# Antibody substitutions against a DUF4440 domain-containing protein

The target is a DUF4440 domain-containing protein from Alphaproteobacteria.

Target sequence: MEDERIWAMEEKLWHGGDEVYETLVDENVVMSLPSEPFLFTRDQAKEAVKNTPRWEEVSFSDTKVNRPHEGLIVIGYQVEAKRGEETYRCYASSTMMRRGHEDWTVVHHSQVVPPKAVVDA

Starting antibody Fv, numbered sequentially along its heavy (H:) and light (L:) chains: VH: EVQLQQSGPELVRPGASMKISCKASGYTKGHNSFNWVKQSHGKNLEWIGLIIRPLDFISYNQKFKGKATLTVDKSSSTAYMELLSLTSEDSAVYYCAREPFDINKPPIFEYWGQGTTLTVSS VL: QAVVTQESALTTSPGETVTLTCRSSTGAVAGGRFANWVQEKPDHLFTGLIGGTSNRIPGVPARFSGSLIGDKAALTITGAQTEDEAIYFCALYYSSQYVFGGGTKLTVL

The two are predicted to dock like this:
């Protein structure tokens, strides 16, 4: 999977609702997010995004792509996300695994909010 | 504005069970996380547990496992805490506290109910 | 078995800056403790102020701020007012549970 498709797929996690999570996220995903319960199952993540206003503008920077072997992609990035007057910044990572021909799924996603970055938010 | 209305004060006998309600009103778009807190004599606060609707997620303070049971009525935005096998040590003021659920925000005890006074008489 | 410790009482004057602290028995307080600050006024009136260490709840006056100072969580009131006289509790998160401190009684002369 080429880099442009990787970042397009990742961006959908920030803008999309429960339907996006149903199609892009593995049923056995491990997600670590800054809200309780902190460790989310796919079903919990789907319900959570269904009930959370999604991000309107998203900007990725300091991006990293690692392809340890065929069919496995690990990414890291800094994100700035905006909705209304709210801005959210974190460092995030995801792991994508190929399930079949041109069929990729997210098997891991995590967000790290540095303590200093939240002081003025 | 979100408001949390708890059920009124209760006087109960030792060994009984009782259920405290916490009804959210006002605009409550999205999920609600309901925390329960005990304030005993000396004004100490103890966290009892958390229920997140509709994630079917419940977490208890180990001290209150077997004492407290948390539920939520899906249709009425009402959280409940049932207290079992009451003793005089359960006499306290009990609060519900709610936060708007947001996948990208850390937990916050934002809105508090008015408290429910429980007196367990001998 | 974590114990959360706060000053039992502090006194300040209108216009002064005062800082309340919140210490964990398990070591330095980090952002993963998701420090929460709650104000109790007379007749059991509880109001949330700060969550996630530094996130001020909408509608809370800007004079209230949360931070990490050294190995503790801290609530700072910049320019204290007479209506800030209250009991302030902190809560820290430990592996799926919150632990409250004993509260700080703030007196504003």
């Amino acid at each position: 999977m080429e880099d442009e498709r990787i970042w397009a797929m990742e961006e959908k996690l920030w803008h999309g609702g429960d339907e996006v999570y149903e199609t892009l996220v593995d049923e056995n995903v491990v997600m670590s997010l800054p809200s309780e319960p902190f460790l989310f199952t796919r079903d919990q993540a789907k319900e959570a995004v269904k009930n959370t206003p999604r991000w309107e503008e998203v900007s990725f920077s300091d991006t990293k792509v690692n392809r340890p072997h065929e069919g496995l992609i690990v990414i890291g990035y800094q994100v700035e996300a905006k909705r209304g007057e709210e801005t959210y910044r974190c460092y995030a990572s995801s792991t994508m695994m190929r399930r079949g021909h041109e069929d990729w799924t997210v098997v891991h996603h995590s967000q790290v909010v540095p303590p200093k970055a939240v002081v003025d938010a | 504005e979100v408001q949390l209305q708890q059920s009124g004060p209760e006087l109960v006998r030792p060994g009984a069970s009782m259920k405290i309600s916490c009804k959210a009103s006002g605009y409550t778009k999205g999920h609600n996380s309901f925390n329960w807190v005990k304030q005993s004599h000396g004004k100490n606060l103890e966290w009892i547990g958390l229920i997140i609707r509709p994630l079917d997620f419940i977490s208890y303070n180990q001290k209150f496992k077997g004492k407290a049971t948390l539920t939520v009525d899906k249709s009425s935005s009402t959280a409940y805490m049932e207290l079992l096998s009451l003793t005089s040590e359960d006499s306290a003021v009990y609060y519900c506290a709610r936060e708007p659920f947001d996948i990208n925000k850390p937990p916050i005890f934002e809105y508090w109910g008015q408290g429910t006074t429980l007196t367990v008489s001998s | 078995q974590a114990v959360v410790t706060q000053e039992s009482a502090l006194t300040t004057s209108p216009g002064e800056t005062v800082t309340l602290t919140c210490r964990s028995s398990t070591g330095a307080v980090a952002g993963g403790r998701f420090a929460n600050w709650v104000q109790e006024k007379p007749d059991h009136l509880f109001t949330g102020l700060i969550g996630g260490t530094s996130n001020r709840i909408p509608g809370v006056p800007a004079r209230f701020s949360g931070s990490l100072i050294g190995d503790k969580a801290a609530l700072t009131i910049t320019g204290a007012q007479t209506e800030d006289e209250a009991i302030y509790f902190c809560a820290l998160y430990y592996s799926s549970q919150y632990v409250f401190g004993g509260g700080t009684k703030l007196t504003v002369l």

All structures and binding outcomes here are computed predictions, not measurements.

## H:L55I, H:K105I and L:F34Y

Q: With the starting design as parent, what do H:L55I in CDR-H2, H:K105I in CDR-H3 and L:F34Y in CDR-L1 do together?

A: Predicted affinity is lower, so the parent stays. In the parent, H:L55 rests against the target's Q44 and E47 (target residues carry no prefix), and L:F34 against F38. H:K105 forms a salt bridge with E86 but also lies near the positive R83. Isoleucine cannot make that bridge, which may matter, but the mutant cannot be placed reliably on the target and no single substitution can be blamed.

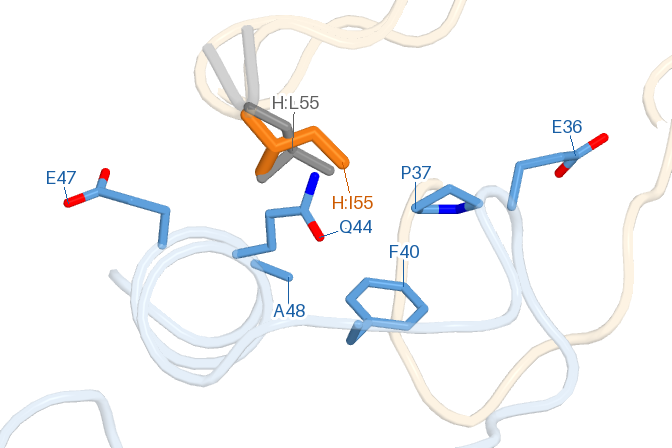
H:L55I near Q44 and E47, with the old side chain gray, the new one orange and target residues blue. Dashes in these pictures mark polar contacts in a single prediction; the discussion ignores those that don't recur across predictions.

## H:F101Q, H:I103Y and H:N104P

Q: How does CDR-H3 respond to H:F101Q, H:I103Y and H:N104P?

A: Computed binding drops sharply, and the mutant is discarded. In the parent, H:F101 contacts F40 and A48, H:I103 contacts L33 and A48, and H:N104 hydrogen-bonds to W55 and Q111 while lying against W55 and Y88. The substitutions make one hydrophobic side chain polar, enlarge another and trade an amide for a rigid proline. Any of these could hurt, and no dependable pose emerges to distinguish them.

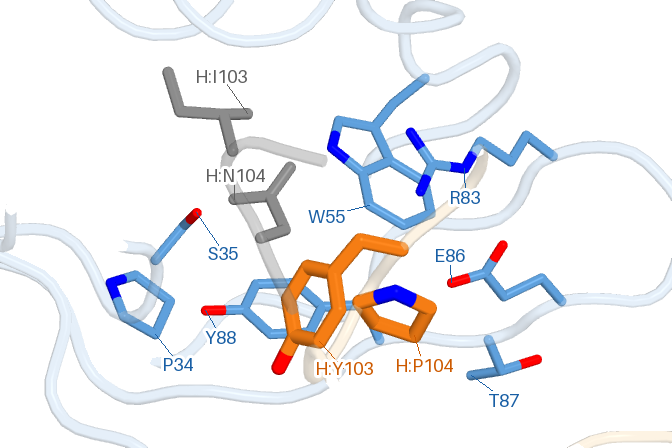
H:I103Y and H:N104P with the mutant laid onto the parent's pose, near W55, R83 and Y88.

## H:F101H

Q: What happens with H:F101H alone?

A: The mutant is predicted to bind far worse and is set aside. Histidine keeps a flat ring but is smaller and more polar than phenylalanine. Its contacts are too uncertain to describe, but the likely lesson is that the nonpolar surface of F40 and A48 favors a hydrophobic partner.

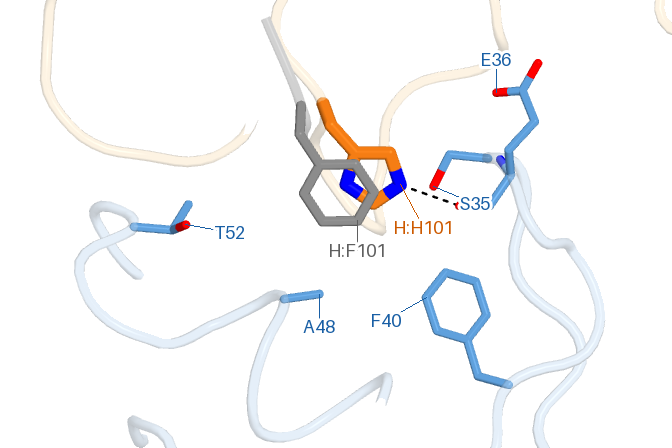
H:F101H beside the target's F40, A48 and T52.

## L:Y93R

Q: What follows from placing a positive charge in CDR-L3 with L:Y93R?

A: The modelled interaction gets stronger, and this mutant becomes the parent. The tyrosine lies against F38. Arginine keeps that contact and also reaches E36, in the same target loop, to form a salt bridge. An unfavorable close approach between H:E99 and E36, both negative, also disappears. Better charge pairing around E36 probably explains the gain.

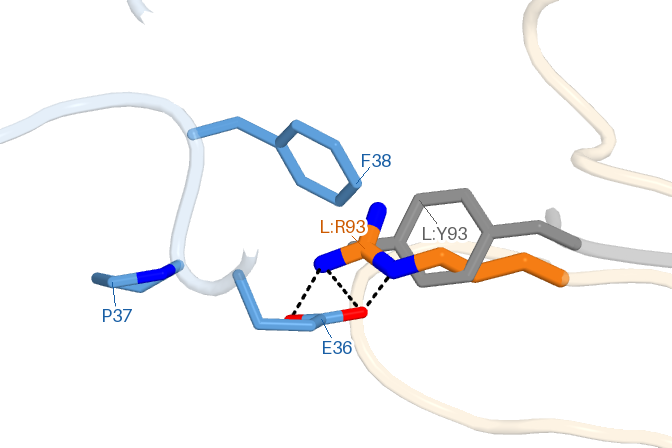
L:Y93R next to E36, P37 and F38.

## L:Y98W

Q: With L:R93 in place, how does L:Y98W, also in CDR-L3, fare?

A: It outperforms the parent in silico and is carried forward. The tyrosine hydrogen-bonds to E36, whereas tryptophan makes no lasting contact with the target, and H:P107 loses its contact with E36 too. These losses do not explain the improvement. The larger ring might support the antibody's own loops, but that is conjecture.

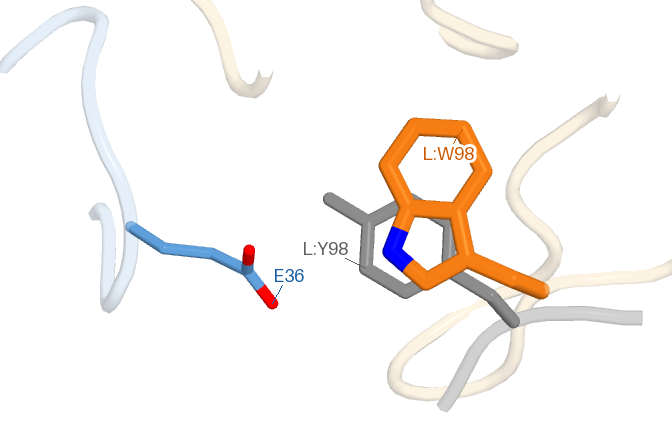
L:Y98W with the target's E36.

## H:I52T

Q: What is the effect of the smaller, polar side chain of H:I52T in CDR-H2?

A: Computed binding goes down, so isoleucine stays. H:I52 presses against E36, but threonine only grazes it, and H:L50 loses its hold on E36 as well. A hydrogen bond gained between the H:D102 backbone and S35 does not make up the difference. Although glutamate is charged at its tip, its carbon stem appears to benefit from hydrophobic cover.

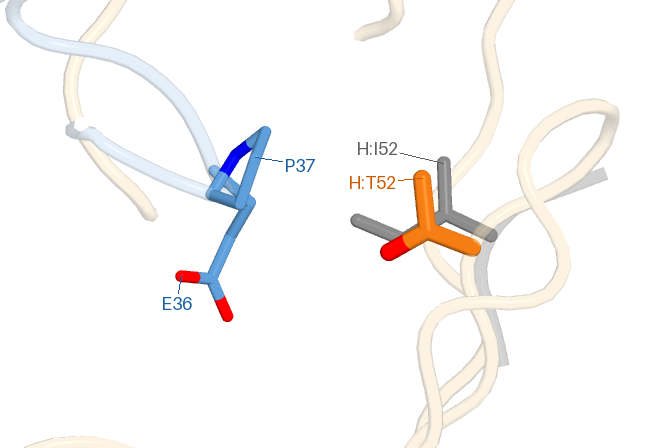
H:I52T beside E36 and P37.

## L:F34K

Q: What does exchanging a ring for a charged chain, L:F34K, do?

A: Predicted affinity is essentially unchanged, and the parent is kept. Lysine lies against F38 as phenylalanine does, presumably using its long carbon chain. This contact does not seem to require an aromatic ring.

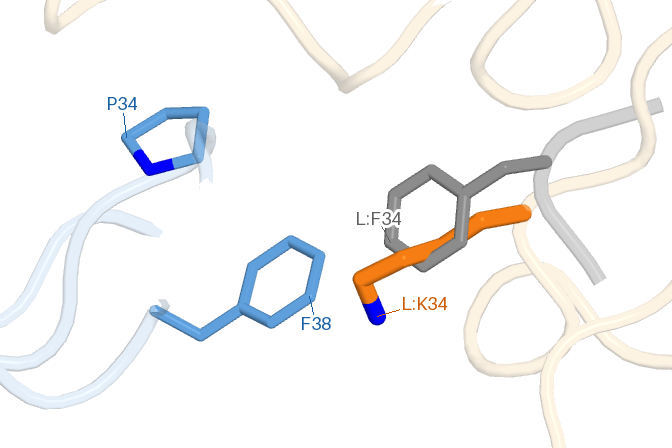
L:F34K near P34 and F38.

## H:P54V, H:F57H and L:R93G

Q: How do H:P54V and H:F57H in CDR-H2 combine with L:R93G?

A: The mutant underperforms in silico and is dropped. Valine, like proline, only brushes E47 and N51, and histidine preserves the contact with P37. Glycine gives up both the E36 salt bridge and the F38 contact, although H:P107 returns to E36. Losing the arginine is the most plausible cause, given its earlier benefit, but the other substitutions may contribute.

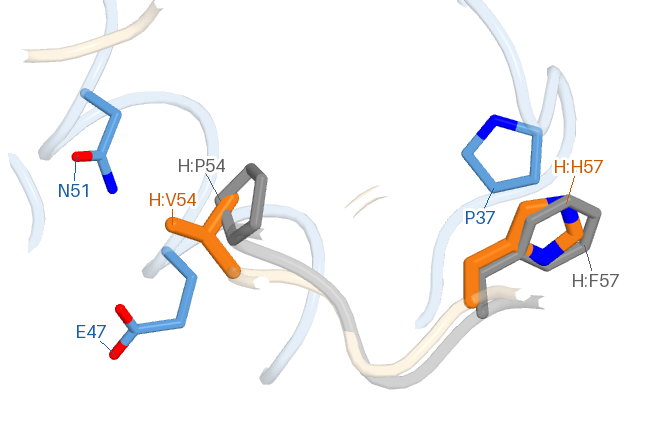
H:F57H and H:P54V near P37, E47 and N51.

## H:H31R, H:N104Q and L:F34Y

Q: What comes of H:H31R in CDR-H1 together with H:N104Q and L:F34Y?

A: The modelled interaction gets weaker, leaving the parent in place. H:H31 hydrogen-bonds to N51 and rests against it, while arginine hardly reaches it. H:Q104 retains the asparagine's contacts with W55, Q111 and Y88, and L:Y34 stays on F38. Elsewhere, the H:I103 backbone gains a hydrogen bond to S35, and H:K105 loses both its bridge to E86 and its proximity to R83. The lost polar bonds or the extra length of glutamine could be responsible, but this mutant cannot separate them.

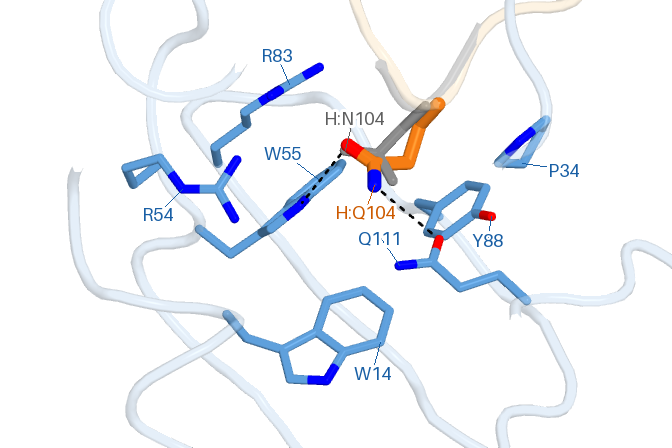
H:N104Q among W55, Y88 and Q111.

## H:G30N, H:P54A and L:F34Y

Q: And if L:F34Y is combined with H:G30N in CDR-H1 and H:P54A?

A: Predicted affinity is higher, and all three substitutions enter the parent. H:N30 lightly touches N51, where glycine makes no steady contact. H:A54 remains at the fringe of E47 and N51, and L:Y34 keeps the F38 contact. The H:I103 backbone gains a hydrogen bond to S35, and the bridge from H:K105 to E86 is lost. Both shifts also occur in the preceding, weaker mutant, so they do not account for the gain. Replacing glycine and proline may alter loop shape, but no one substitution can be credited.

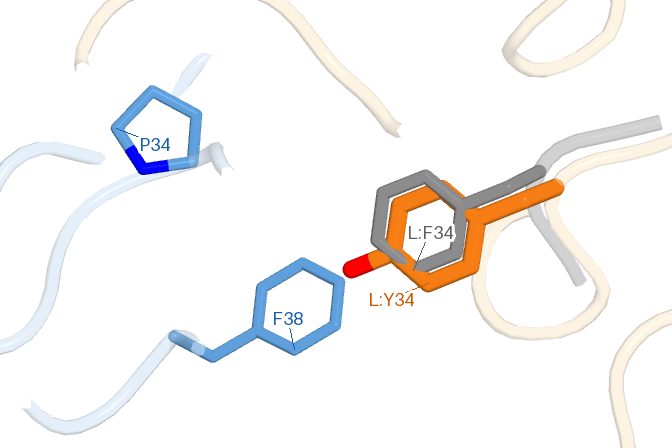
L:F34Y beside P34 and F38.

## H:H31R

Q: What does H:H31R do by itself in this new parent?

A: Computed binding holds about level, so histidine is retained. By now H:H31 has no persistent target contact, and arginine makes none either. The position is probably tolerant here because it has left the interface, which need not hold for the earlier parent, where it bonds to N51.

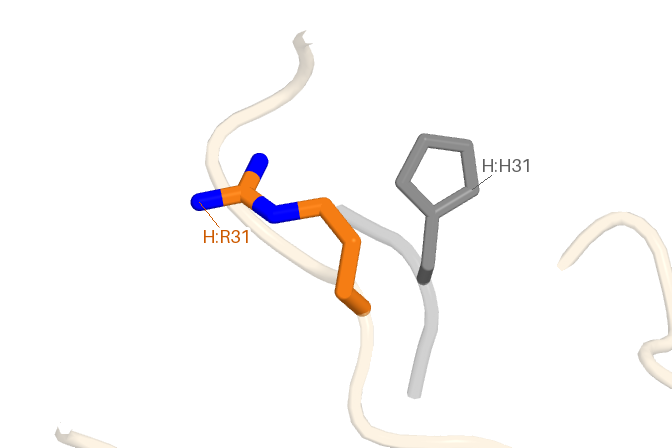
H:H31R, with no target residue close enough to draw.

## H:F101Y

Q: What does adding a hydroxyl through H:F101Y do?

A: This mutant is predicted to bind worse and is not adopted. In this parent the phenylalanine lies against A48 and N51. Tyrosine contacts S35, F40 and A48, and hydrogen-bonds to S35 and the E36 backbone. The new bonds may not repay the cost of stripping water from the hydroxyl and shifting the ring. As with histidine, a more polar ring seems to suit this site less well.

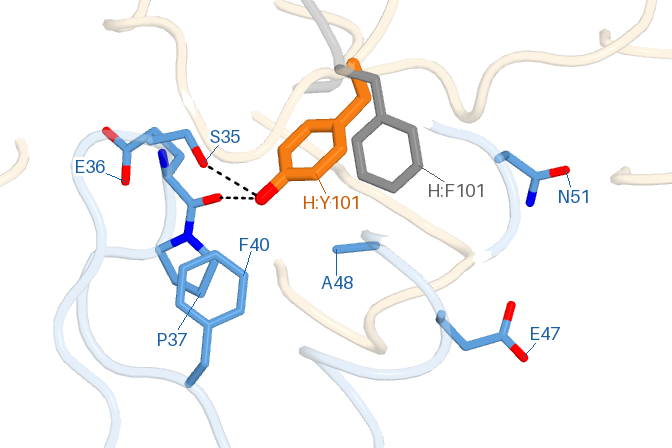
H:F101Y among S35, E36, F40, A48 and N51.

## H:L55I

Q: How does H:L55I behave on its own?

A: The modelled interaction is about as strong as before, and leucine stays. Leucine contacts Q44 and E47 on a target helix, while isoleucine contacts Q44 and P37. The H:I103 backbone bond to S35 is lost without evident cost. Either hydrophobic shape appears adequate, which hints that the first mutant's trouble lies elsewhere, although its parent differs.

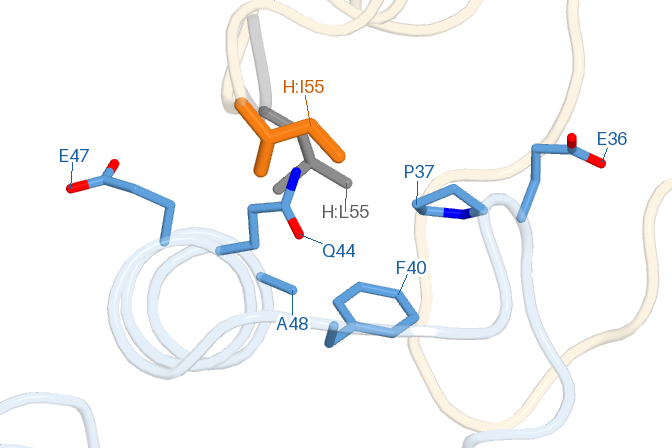
H:L55I near P37, Q44 and E47.

## H:L55E

Q: What about a negative charge at that position, H:L55E?

A: Computed binding falls, and the parent stands. Glutamate keeps neither of leucine's contacts, with Q44 or E47, and may be repelled by the latter. H:F57 also loses contact with E36, and H:I103 its backbone bond to S35. H:F101 gains contact with E47 and a backbone hydrogen bond to T52, apparently too little to compensate.

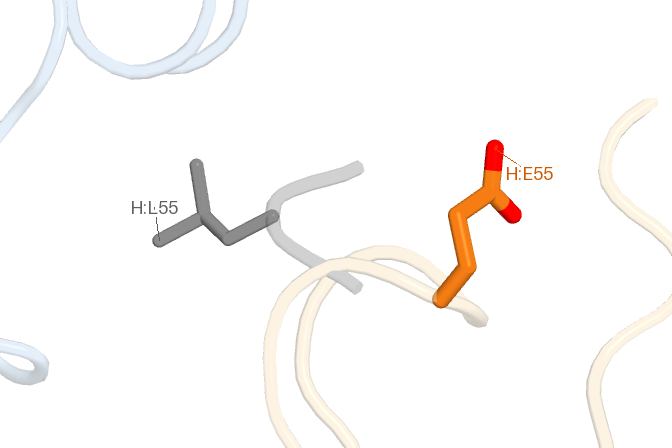
H:L55E with the parent laid onto the mutant's pose and no target residue close enough to draw.

## The resulting design

The best design carries H:G30N, H:P54A, L:F34Y, L:Y93R and L:Y98W. It is predicted to bind far better than the starting antibody, with moderate confidence in the modelled interface.

Final sequence: VH: EVQLQQSGPELVRPGASMKISCKASGYTKNHNSFNWVKQSHGKNLEWIGLIIRALDFISYNQKFKGKATLTVDKSSSTAYMELLSLTSEDSAVYYCAREPFDINKPPIFEYWGQGTTLTVSS VL: QAVVTQESALTTSPGETVTLTCRSSTGAVAGGRYANWVQEKPDHLFTGLIGGTSNRIPGVPARFSGSLIGDKAALTITGAQTEDEAIYFCALRYSSQWVFGGGTKLTVL

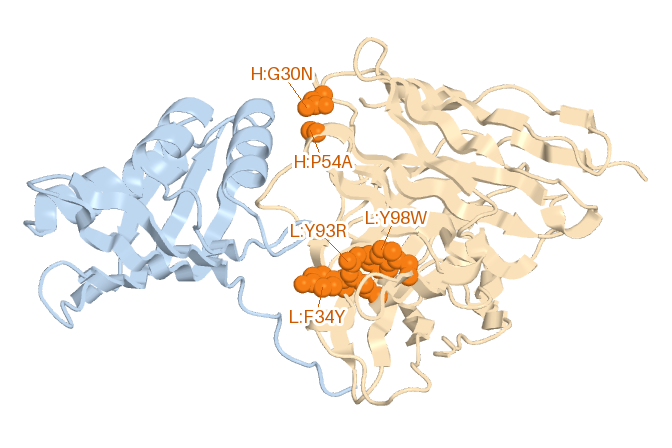
The whole final complex, with the target pale blue, the antibody pale orange and side chains that differ from the start as orange spheres.

## What this target wants

The predictions favor a binder that surrounds the target loop from L33 to F40. E36 is best served by a positive partner, L:R93, and hydrophobic cover from H:I52 and H:L50. F38 is contacted by L:R93, H:P107 and L:34, where either a ring or lysine's long chain serves. Tryptophan is preferred to tyrosine at L:98, for reasons the contacts leave open.

Along the helix bearing Q44, E47 and A48, the predictions favor phenylalanine at H:101 and leucine or isoleucine at H:55. The best design also keeps H:I103 against L33, F40 and A48, H:N104 bonded to W55 and Q111, and H:D102 paired with R83, though none is tested alone.

The models disfavor polar rings at H:101, a small polar residue at H:52, a negative charge at H:55 and, probably, losing the arginine at L:93. Extra hydrogen bonds alone are no guarantee of higher predicted affinity.